# Mutating an antibody Fv against a DUF721 domain-containing protein

The target is a DUF721 domain-containing protein from Cytophagales: MSVTARKTQAQSVGEAFEAFLNAYKLRSRYNETYLVAYWEKLMGTSIAQRTEKLYINRGVLFLGISSAPLRQELVLAKSRIIALLNKEMGSEIITDVVFI

The starting Fv, numbered sequentially along each chain: VH: EVQLVQSGAEVKKPGASVKVSCKASGYNSLDAYIHWVRQAPGQGLEWIGGISLKSGKAFYRRKFQGRVTMTADTSTSTVYMELSSLRSEDTAVYYCARIDFLTTFFVYWGQGTLVTVSS VL: DVQVTQSPSSLSASVGDRVTITCRSSESALDENGIENNSWYLHKPGKAPQLLIYEASKRLSGVPDRFSGSGSGTDFTLTISSLQPEDFATYYCQQYRDDIITFGQGTKVEIK

Predicted starting complex, target first:
């Protein structure tokens, strides 16, 4: 399969799927699913299970952590969390982390 | 709260070995490393090495390789540092300290263990 | 091996003075994630070291705001804006690089 053939086919499918995702409701849900998957991949199942709330608003990652000792440890790791999540997502989306 | 409690002071002769313990307590939800740092009289802080409390994998500063052994007992959350072939210049206060998850600095320190090596 | 050198090795100052301590390393503290892995500790005889500054400029909760850190790469600075009697201590910078921890030789701050 040539690179040109793959690119042309992928672009067509990607354009249709992206137009569908631009419907505001479905895009929001899709982005949230990716965020949850990235968080669990980076932090592991144990921390993901203790994460009660996880969302991005205006570049800020909001984290609800059920364990107070764990929350205190994560406060000290904010810069690393931002860097690793942005790296995993492939863009500089997150600029800060807030614990709720 | 995380606490690190070390074993008591030791007096040793040159050529002997010493084994210092560091017991971690409190909430410990992340895989963490326990490191050892010493300070000889009139000297600065010197890093010796570290060990994963979970896996038992250790890493030593080159200066100490061959003389230092670190082990972990996960059932008691205790780390041990053994320094062999002791010399007078090994007289120091030995601290254990913990690096938090995804960080590169020490927030939690043990109280220190004085090891005196004298003839 | 990374070399970390503090300047000065010691100083005498009066209460209320501005104190500046520098830290220079042979290798950059900036890691692949864009984080400056430099930290500063206060150490008093008979006590464990206490973290003051992490990631070059972030003050640990509970550390007085007269302590500040700055710098990047190989050059870092700890500043005490108005020295207090309890600030009499030895100060250490620390770098983390490639799983190796390196402390500076220390700066002893003595009150005149």
């Amino acid at each position: 399969m040539s690179v040109t053939a793959r690119k042309t086919q992928a672009q067509s499918v990607g354009e249709a799927f992206e137009a569908f995702l631009n419907a505001y409701k479905l895009r929001s849900r899709y982005n949230e699913t990716y965020l949850v998957a990235y968080w669990e991949k980076l932090m592991g199942t144990s921390i993901a299970q203790r994460t009660e709330k996880l969302y991005i608003n205006r570049g800020v990652l909001f984290l609800g952590i059920s364990s107070a000792p764990l929350r205190q440890e994560l406060v000290l790791a904010k810069s690393r969390i931002i860097a690793l999540l942005n790296k995993e997502m492939g863009s500089e989306i997150i600029t800060d982390v807030v614990f709720i | 709260e995380v606490q690190l409690v070390q074993s008591g002071a030791e007096v040793k002769k040159p050529g002997a070995s010493v084994k210092v313990s560091c017991k971690a307590s409190g909430y410990n939800s992340l895989d963490a490393y326990i490191h050892w740092v010493r300070q000889a009289p009139g000297q600065g802080l010197e890093w010796i090495g570290g060990i994963s409390l979970k896996s038992g994998k250790a890493f030593y500063r080159r200066k100490f390789q061959g003389r230092v052994t670190m082990t972990a007992d996960t059932s008691t959350s205790t780390v041990y540092m053994e320094l062999s072939s002791l010399r007078s210049e090994d007289t120091a206060v030995y601290y254990c300290a913990r690096i938090d998850f995804l960080t590169t600095f020490f927030v939690y320190w043990g109280q220190g263990t004085l090891v005196t090596v004298s003839s | 091996d990374v070399q970390v050198t503090q300047s000065p090795s010691s100083l005498s100052a009066s209460v209320g003075d501005r104190v500046t301590i520098t830290c220079r390393s042979s290798e950059s503290a900036l890691d692949e994630n864009g984080i400056e892995n430099n930290s500063w500790y206060l150490h008093k005889p008979g006590k464990a070291p206490q973290l003051l500054i992490y990631e070059a400029s972030k003050r640990l909760s509970g550390v007085p705001d007269r302590f500040s850190g700055s710098g990047s790469g190989t050059d870092f600075t700890l500043t005490i804006s108005s020295l207090q009697p309890e600030d009499f201590a030895t100060y250490y910078c620390q770098q983390y690089r490639d799983d190796i921890i390196t402390f500076g030789q220390g700066t002893k701050v003595e009150i005149k």

All structures and binding effects here are computed predictions, not experimental measurements.

## Heavy-chain Phe105 to Met, light-chain Ile35 to Tyr

What would you expect heavy-chain Phe105 to Met plus light-chain Ile35 to Tyr to do to binding? Probably weaken it greatly.

Phe105 originally rests against target Leu76, and Ile35 against target Ser79 and Arg80. The variant cannot be placed reliably on the target, and neither mutation can be blamed separately. The starting design remains the current lead.

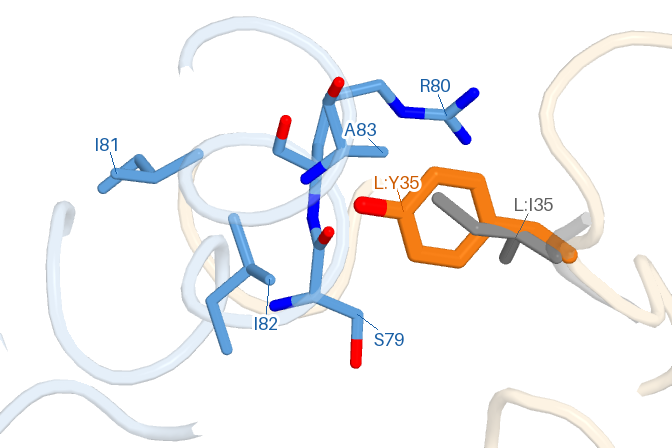
Light-chain Ile35 to Tyr, overlaid on the earlier pose, with the old side chain gray, the new orange, and target residues including Ser79 and Arg80 blue. The close-ups each come from a single predicted structure, whose polar contacts are dashed; a bond that most other predictions lack is treated as absent in the text.

## Heavy-chain Arg98 to Lys

Judge heavy-chain Arg98 to Lys: does binding drop? No, it is predicted to hold steady.

Lysine keeps the salt bridge to target Glu73, suggesting that either positive side chain serves. The current lead keeps arginine.

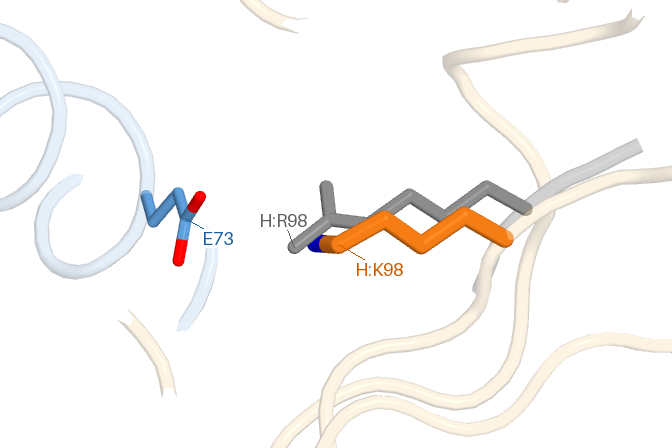
Heavy-chain Arg98 to Lys beside target Glu73.

## Heavy-chain Phe105 to Arg

Does heavy-chain Phe105 to Arg reduce binding? Yes, predicted binding falls sharply.

A charged group replaces the ring that covers target Leu76, and no dependable pose emerges. That hydrophobic surface probably suits a charge poorly, and Phe105 stays.

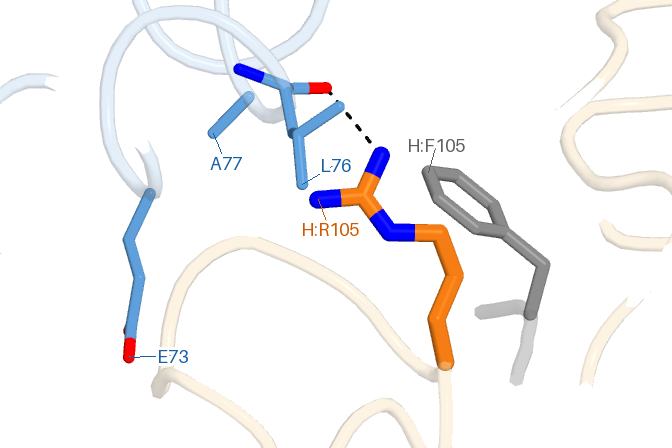
Heavy-chain Phe105 to Arg near target Glu73, Leu76 and Ala77.

## Heavy-chain Arg98 to Ala

If built, would heavy-chain Arg98 to Ala beat the current lead at binding? Probably not; it is predicted to fall short.

Alanine loses the salt bridge to target Glu73, and heavy-chain Tyr27 loses contact with target Pro69. The tolerated lysine also gives up that Pro69 contact, so the missing charge is the likelier cause. Arg98 stays.

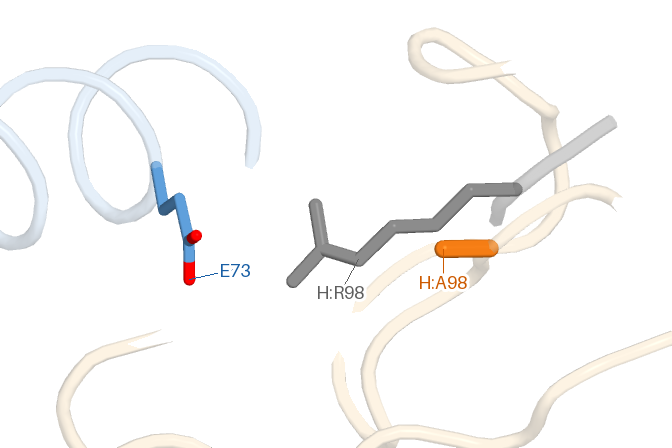
Heavy-chain Arg98 to Ala beside target Glu73.

## Light-chain Ile35 to Trp

Does binding survive light-chain Ile35 to Trp intact? No, it is predicted to weaken severely.

Isoleucine, in CDR-L1, fits against target Ser79 and Arg80. Tryptophan, like the earlier tyrosine-containing variant, yields no trustworthy pose, perhaps because large rings lack room here. Ile35 is retained.

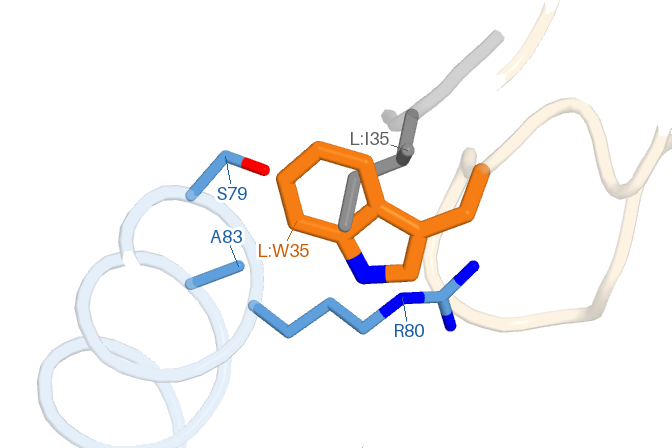
Light-chain Ile35 to Trp near target Ser79, Arg80 and Ala83.

## Light-chain Asn33 to Phe

What, if anything, would you expect light-chain Asn33 to Phe to do to binding? Probably nothing.

The ring keeps asparagine's contact with target Ala83 and reaches target Leu84, but extra hydrophobic contact apparently adds little here. The current lead stands.

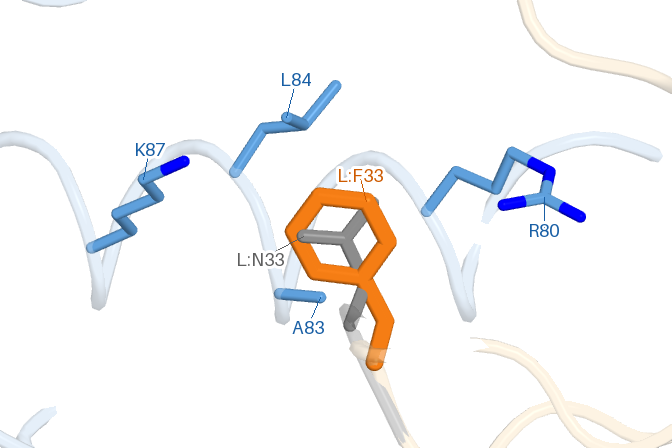
Light-chain Asn33 to Phe near target Ala83 and Leu84.

## Light-chain Asn33 to Asp

Consider light-chain Asn33 to Asp: does binding drop? No, predicted binding climbs greatly.

Aspartate, similar in shape, still touches target Ala83 and adds salt bridges to Arg80 and Lys87 along the target's helix. Matching this positive patch seems to outweigh two losses: heavy-chain Leu102's backbone hydrogen bond to target Arg80, and heavy-chain Thr103's contact with target Leu76. This variant becomes the current lead.

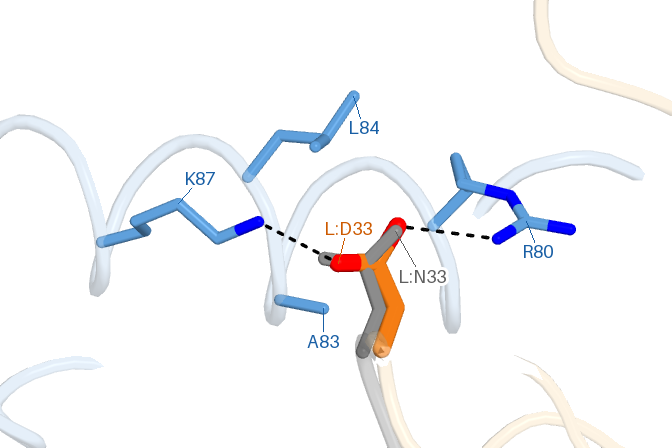
Light-chain Asn33 to Asp near target Arg80, Ala83 and Lys87.

## Heavy-chain Val107 to Arg, light-chain Asp33 to Phe

Does heavy-chain Val107 to Arg with light-chain Asp33 to Phe reduce binding? Yes, the computed loss is large.

Arg107 leans on target Leu76, which valine only grazes. Phe33 meets target Lys7, Ala83 and Leu84 but forfeits the salt bridges. That loss plausibly hurts, though Arg107 may also contribute. Neither mutation is kept.

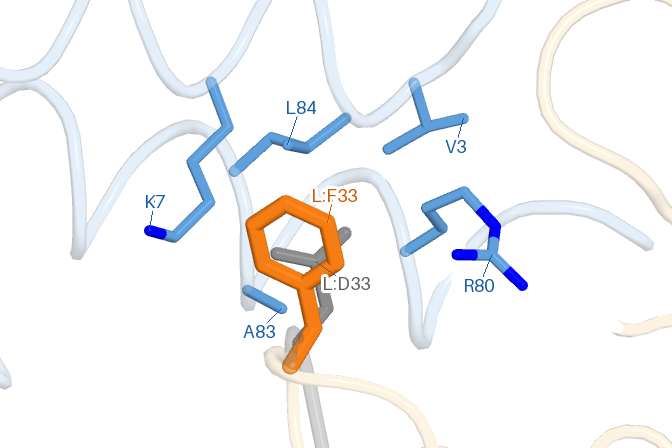
Light-chain Asp33 to Phe near target Lys7, Ala83 and Leu84, with the old binder overlaid on the new pose.

## Light-chain Asn38 to Phe

Would a light-chain Asn38 to Phe variant be predicted to beat the current lead at binding? No; the two are expected to be about even.

Neither side chain touches the target consistently, which may explain the tie. Asn38 stays.

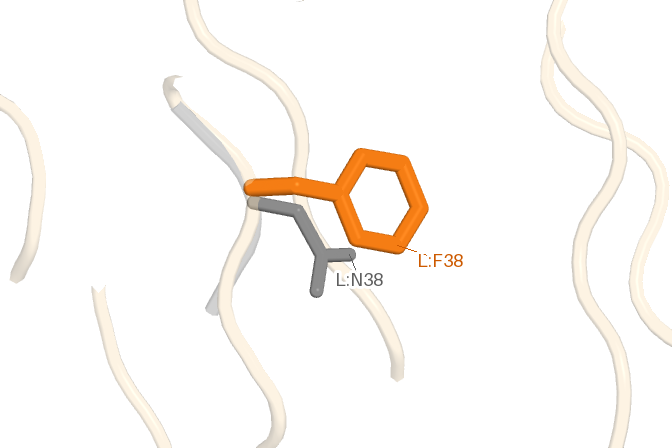
Light-chain Asn38 to Phe, with no target residue near enough to draw.

## Heavy-chain Phe101 to Tyr

Does binding survive heavy-chain Phe101 to Tyr? Yes, it is predicted to remain intact.

This CDR-H3 ring trades packing against target Ile47 for a hydrogen bond to the backbone of target Leu42. The exchange appears even, and Phe101 stays.

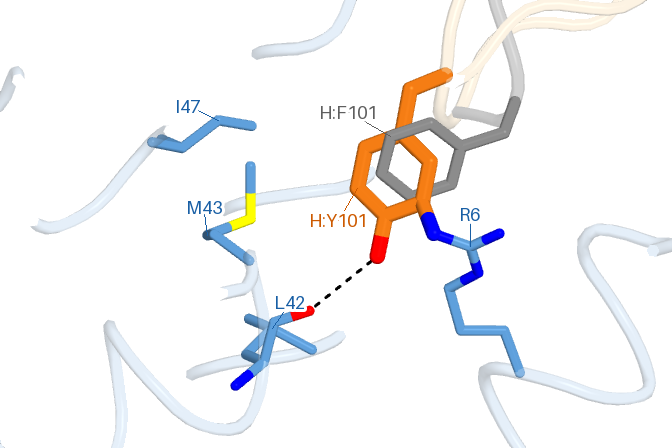
Heavy-chain Phe101 to Tyr near target Leu42 and Ile47, with the old binder overlaid on the new pose.

## Heavy-chain Leu102 to Val

How would you expect heavy-chain Leu102 to Val to affect binding? It probably weakens it.

Both side chains contact target Ala77 and Arg80, but only leucine reaches target Met43. The extra length seems useful, and Leu102 remains.

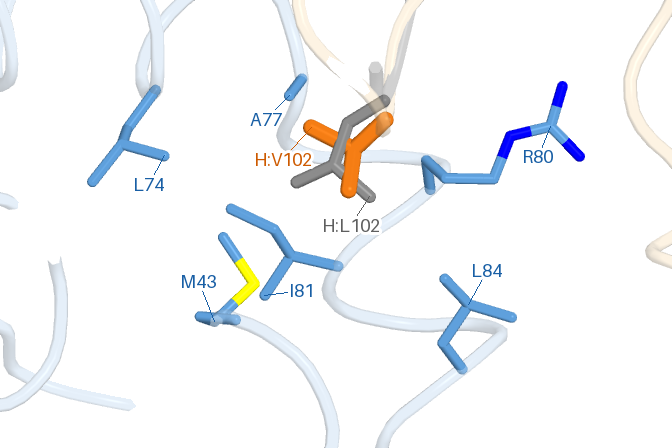
Heavy-chain Leu102 to Val among target Met43, Ala77 and Arg80.

## Heavy-chain Leu30 to Ile and Ile99 to Arg

Judge heavy-chain Leu30 to Ile together with heavy-chain Ile99 to Arg: does binding drop? No, it is predicted to rise.

Leu30, in CDR-H1, touches the target in the starting design but not consistently in the current lead. Ile30 settles against the target's hydrophobic Ile47 and Leu70, while position 99 makes no lasting target contact either way. The packing may help, but an indirect effect of Arg99 cannot be excluded. Both mutations enter the current lead.

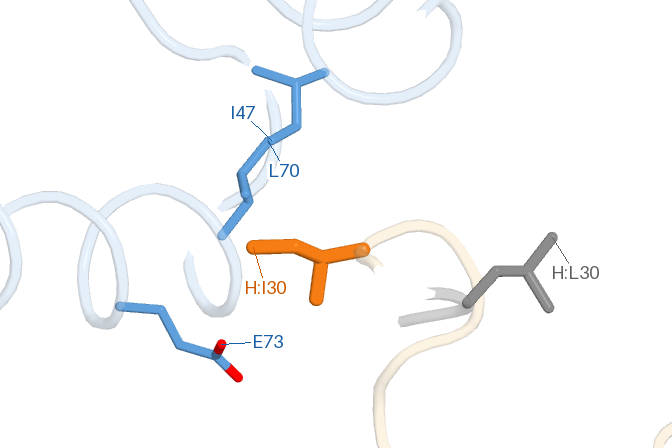
Heavy-chain Leu30 to Ile near target Ile47 and Leu70, with the old binder overlaid on the new pose.

## Heavy-chain Phe101 to Trp, light-chain Asp99 to Asn

Does heavy-chain Phe101 to Trp with light-chain Asp99 to Asn reduce binding? No, modelled binding holds.

Tryptophan keeps target Met43 and exchanges target Ile47 for Leu84, while light-chain position 99 has no stable target contact before or after. A larger aromatic ring seems tolerable, at least in this pairing. Neither mutation is adopted.

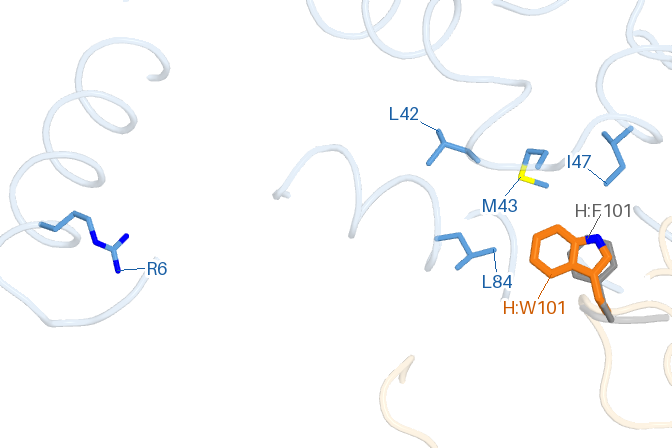
Heavy-chain Phe101 to Trp near target Met43, Ile47 and Leu84.

## Heavy-chain Asp100 to Thr

Assuming it were built, would heavy-chain Asp100 to Thr beat the current lead at binding? Yes, it is predicted to.

Aspartate holds a negative charge close to target Glu73. Neutral threonine merely brushes that glutamate, so it probably helps by removing repulsion. Elsewhere, heavy-chain Tyr27 gains contact with target Ser67, while heavy-chain Thr103 loses target Ala77 and light-chain Leu60 loses target Leu76. Thr100 joins the current lead.

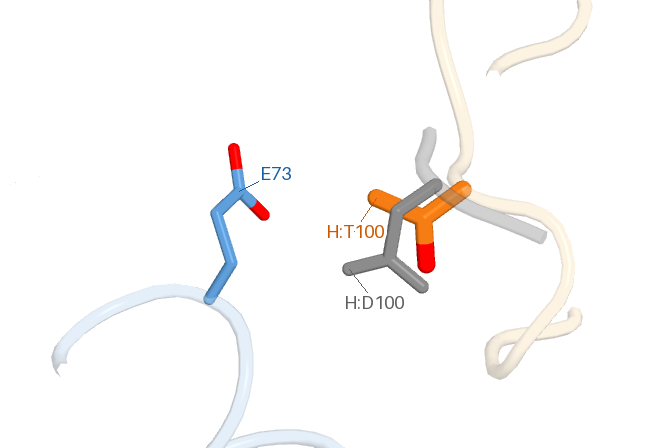
Heavy-chain Asp100 to Thr beside target Glu73.

## Heavy-chain Phe101 to His

Does binding come through heavy-chain Phe101 to His intact? No, it is expected to weaken.

Phenylalanine sits against target Met43 and Ile47, whereas histidine only skims these and Leu42. Its smaller, more polar ring probably covers the patch poorly. Heavy-chain Ser29 also loses its backbone hydrogen bond to target Ser46. Phe101 stays.

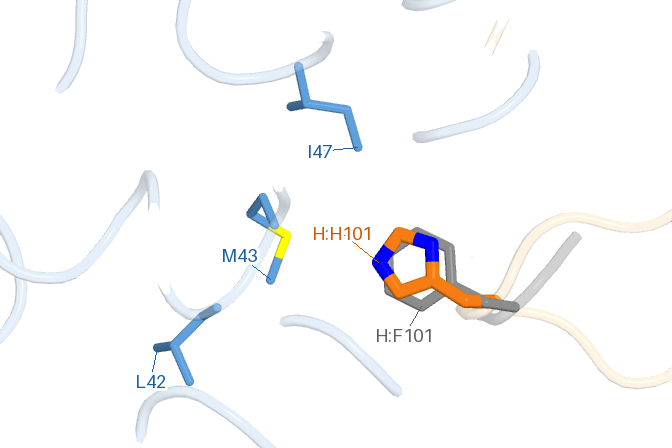
Heavy-chain Phe101 to His near target Leu42, Met43 and Ile47.

## Heavy-chain Phe101 to Lys, light-chain Asp33 to Phe

What would you expect heavy-chain Phe101 to Lys plus light-chain Asp33 to Phe to do to binding? Probably weaken it.

Lys101 hydrogen-bonds to the backbone of target Leu42 but gives up packing against Met43 and Ile47. Phe33 keeps target Ala83 and gains Leu84 but loses the salt bridge to Arg80. Heavy-chain Tyr27 and Ser29 lose contacts too. Either mutation could be responsible, and neither is kept.

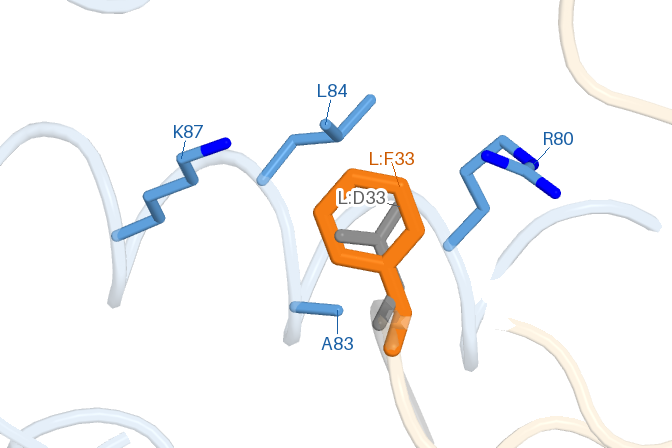
Light-chain Asp33 to Phe near target Arg80, Ala83 and Leu84.

## What the predictions favor

The best design carries light-chain Asn33 to Asp with heavy-chain Leu30 to Ile, Ile99 to Arg and Asp100 to Thr. Its interface is confidently modelled, and it is predicted to bind far better than the start.

Its sequence: VH: EVQLVQSGAEVKKPGASVKVSCKASGYNSIDAYIHWVRQAPGQGLEWIGGISLKSGKAFYRRKFQGRVTMTADTSTSTVYMELSSLRSEDTAVYYCARRTFLTTFFVYWGQGTLVTVSS VL: DVQVTQSPSSLSASVGDRVTITCRSSESALDEDGIENNSWYLHKPGKAPQLLIYEASKRLSGVPDRFSGSGSGTDFTLTISSLQPEDFATYYCQQYRDDIITFGQGTKVEIK

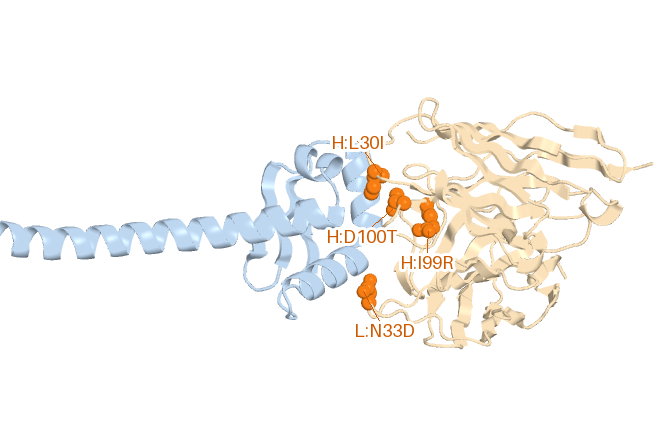
The whole final complex, with the target pale blue, the binder pale orange and side chains that differ from the start as orange spheres.

The predictions favor matching the target's charges. That means aspartate at light-chain 33, joining light-chain Asp31 at target Arg80. Near target Glu73, it means arginine or lysine at heavy-chain 98 and neutral threonine at heavy-chain 100.

They also favor well-fitted hydrophobic side chains. On the heavy chain, these are a large aromatic at 101 and leucine at 102 near target Met43, and phenylalanine at 105 against target Leu76. Heavy-chain Ile30 is supported only together with Arg99. On the light chain, isoleucine at 35 suits the space beside target Ser79 and Arg80.

They argue against a negative charge beside target Glu73, a bulky ring at light-chain 35, and, on the heavy chain, alanine at 98, histidine at 101, valine at 102 or arginine at 105.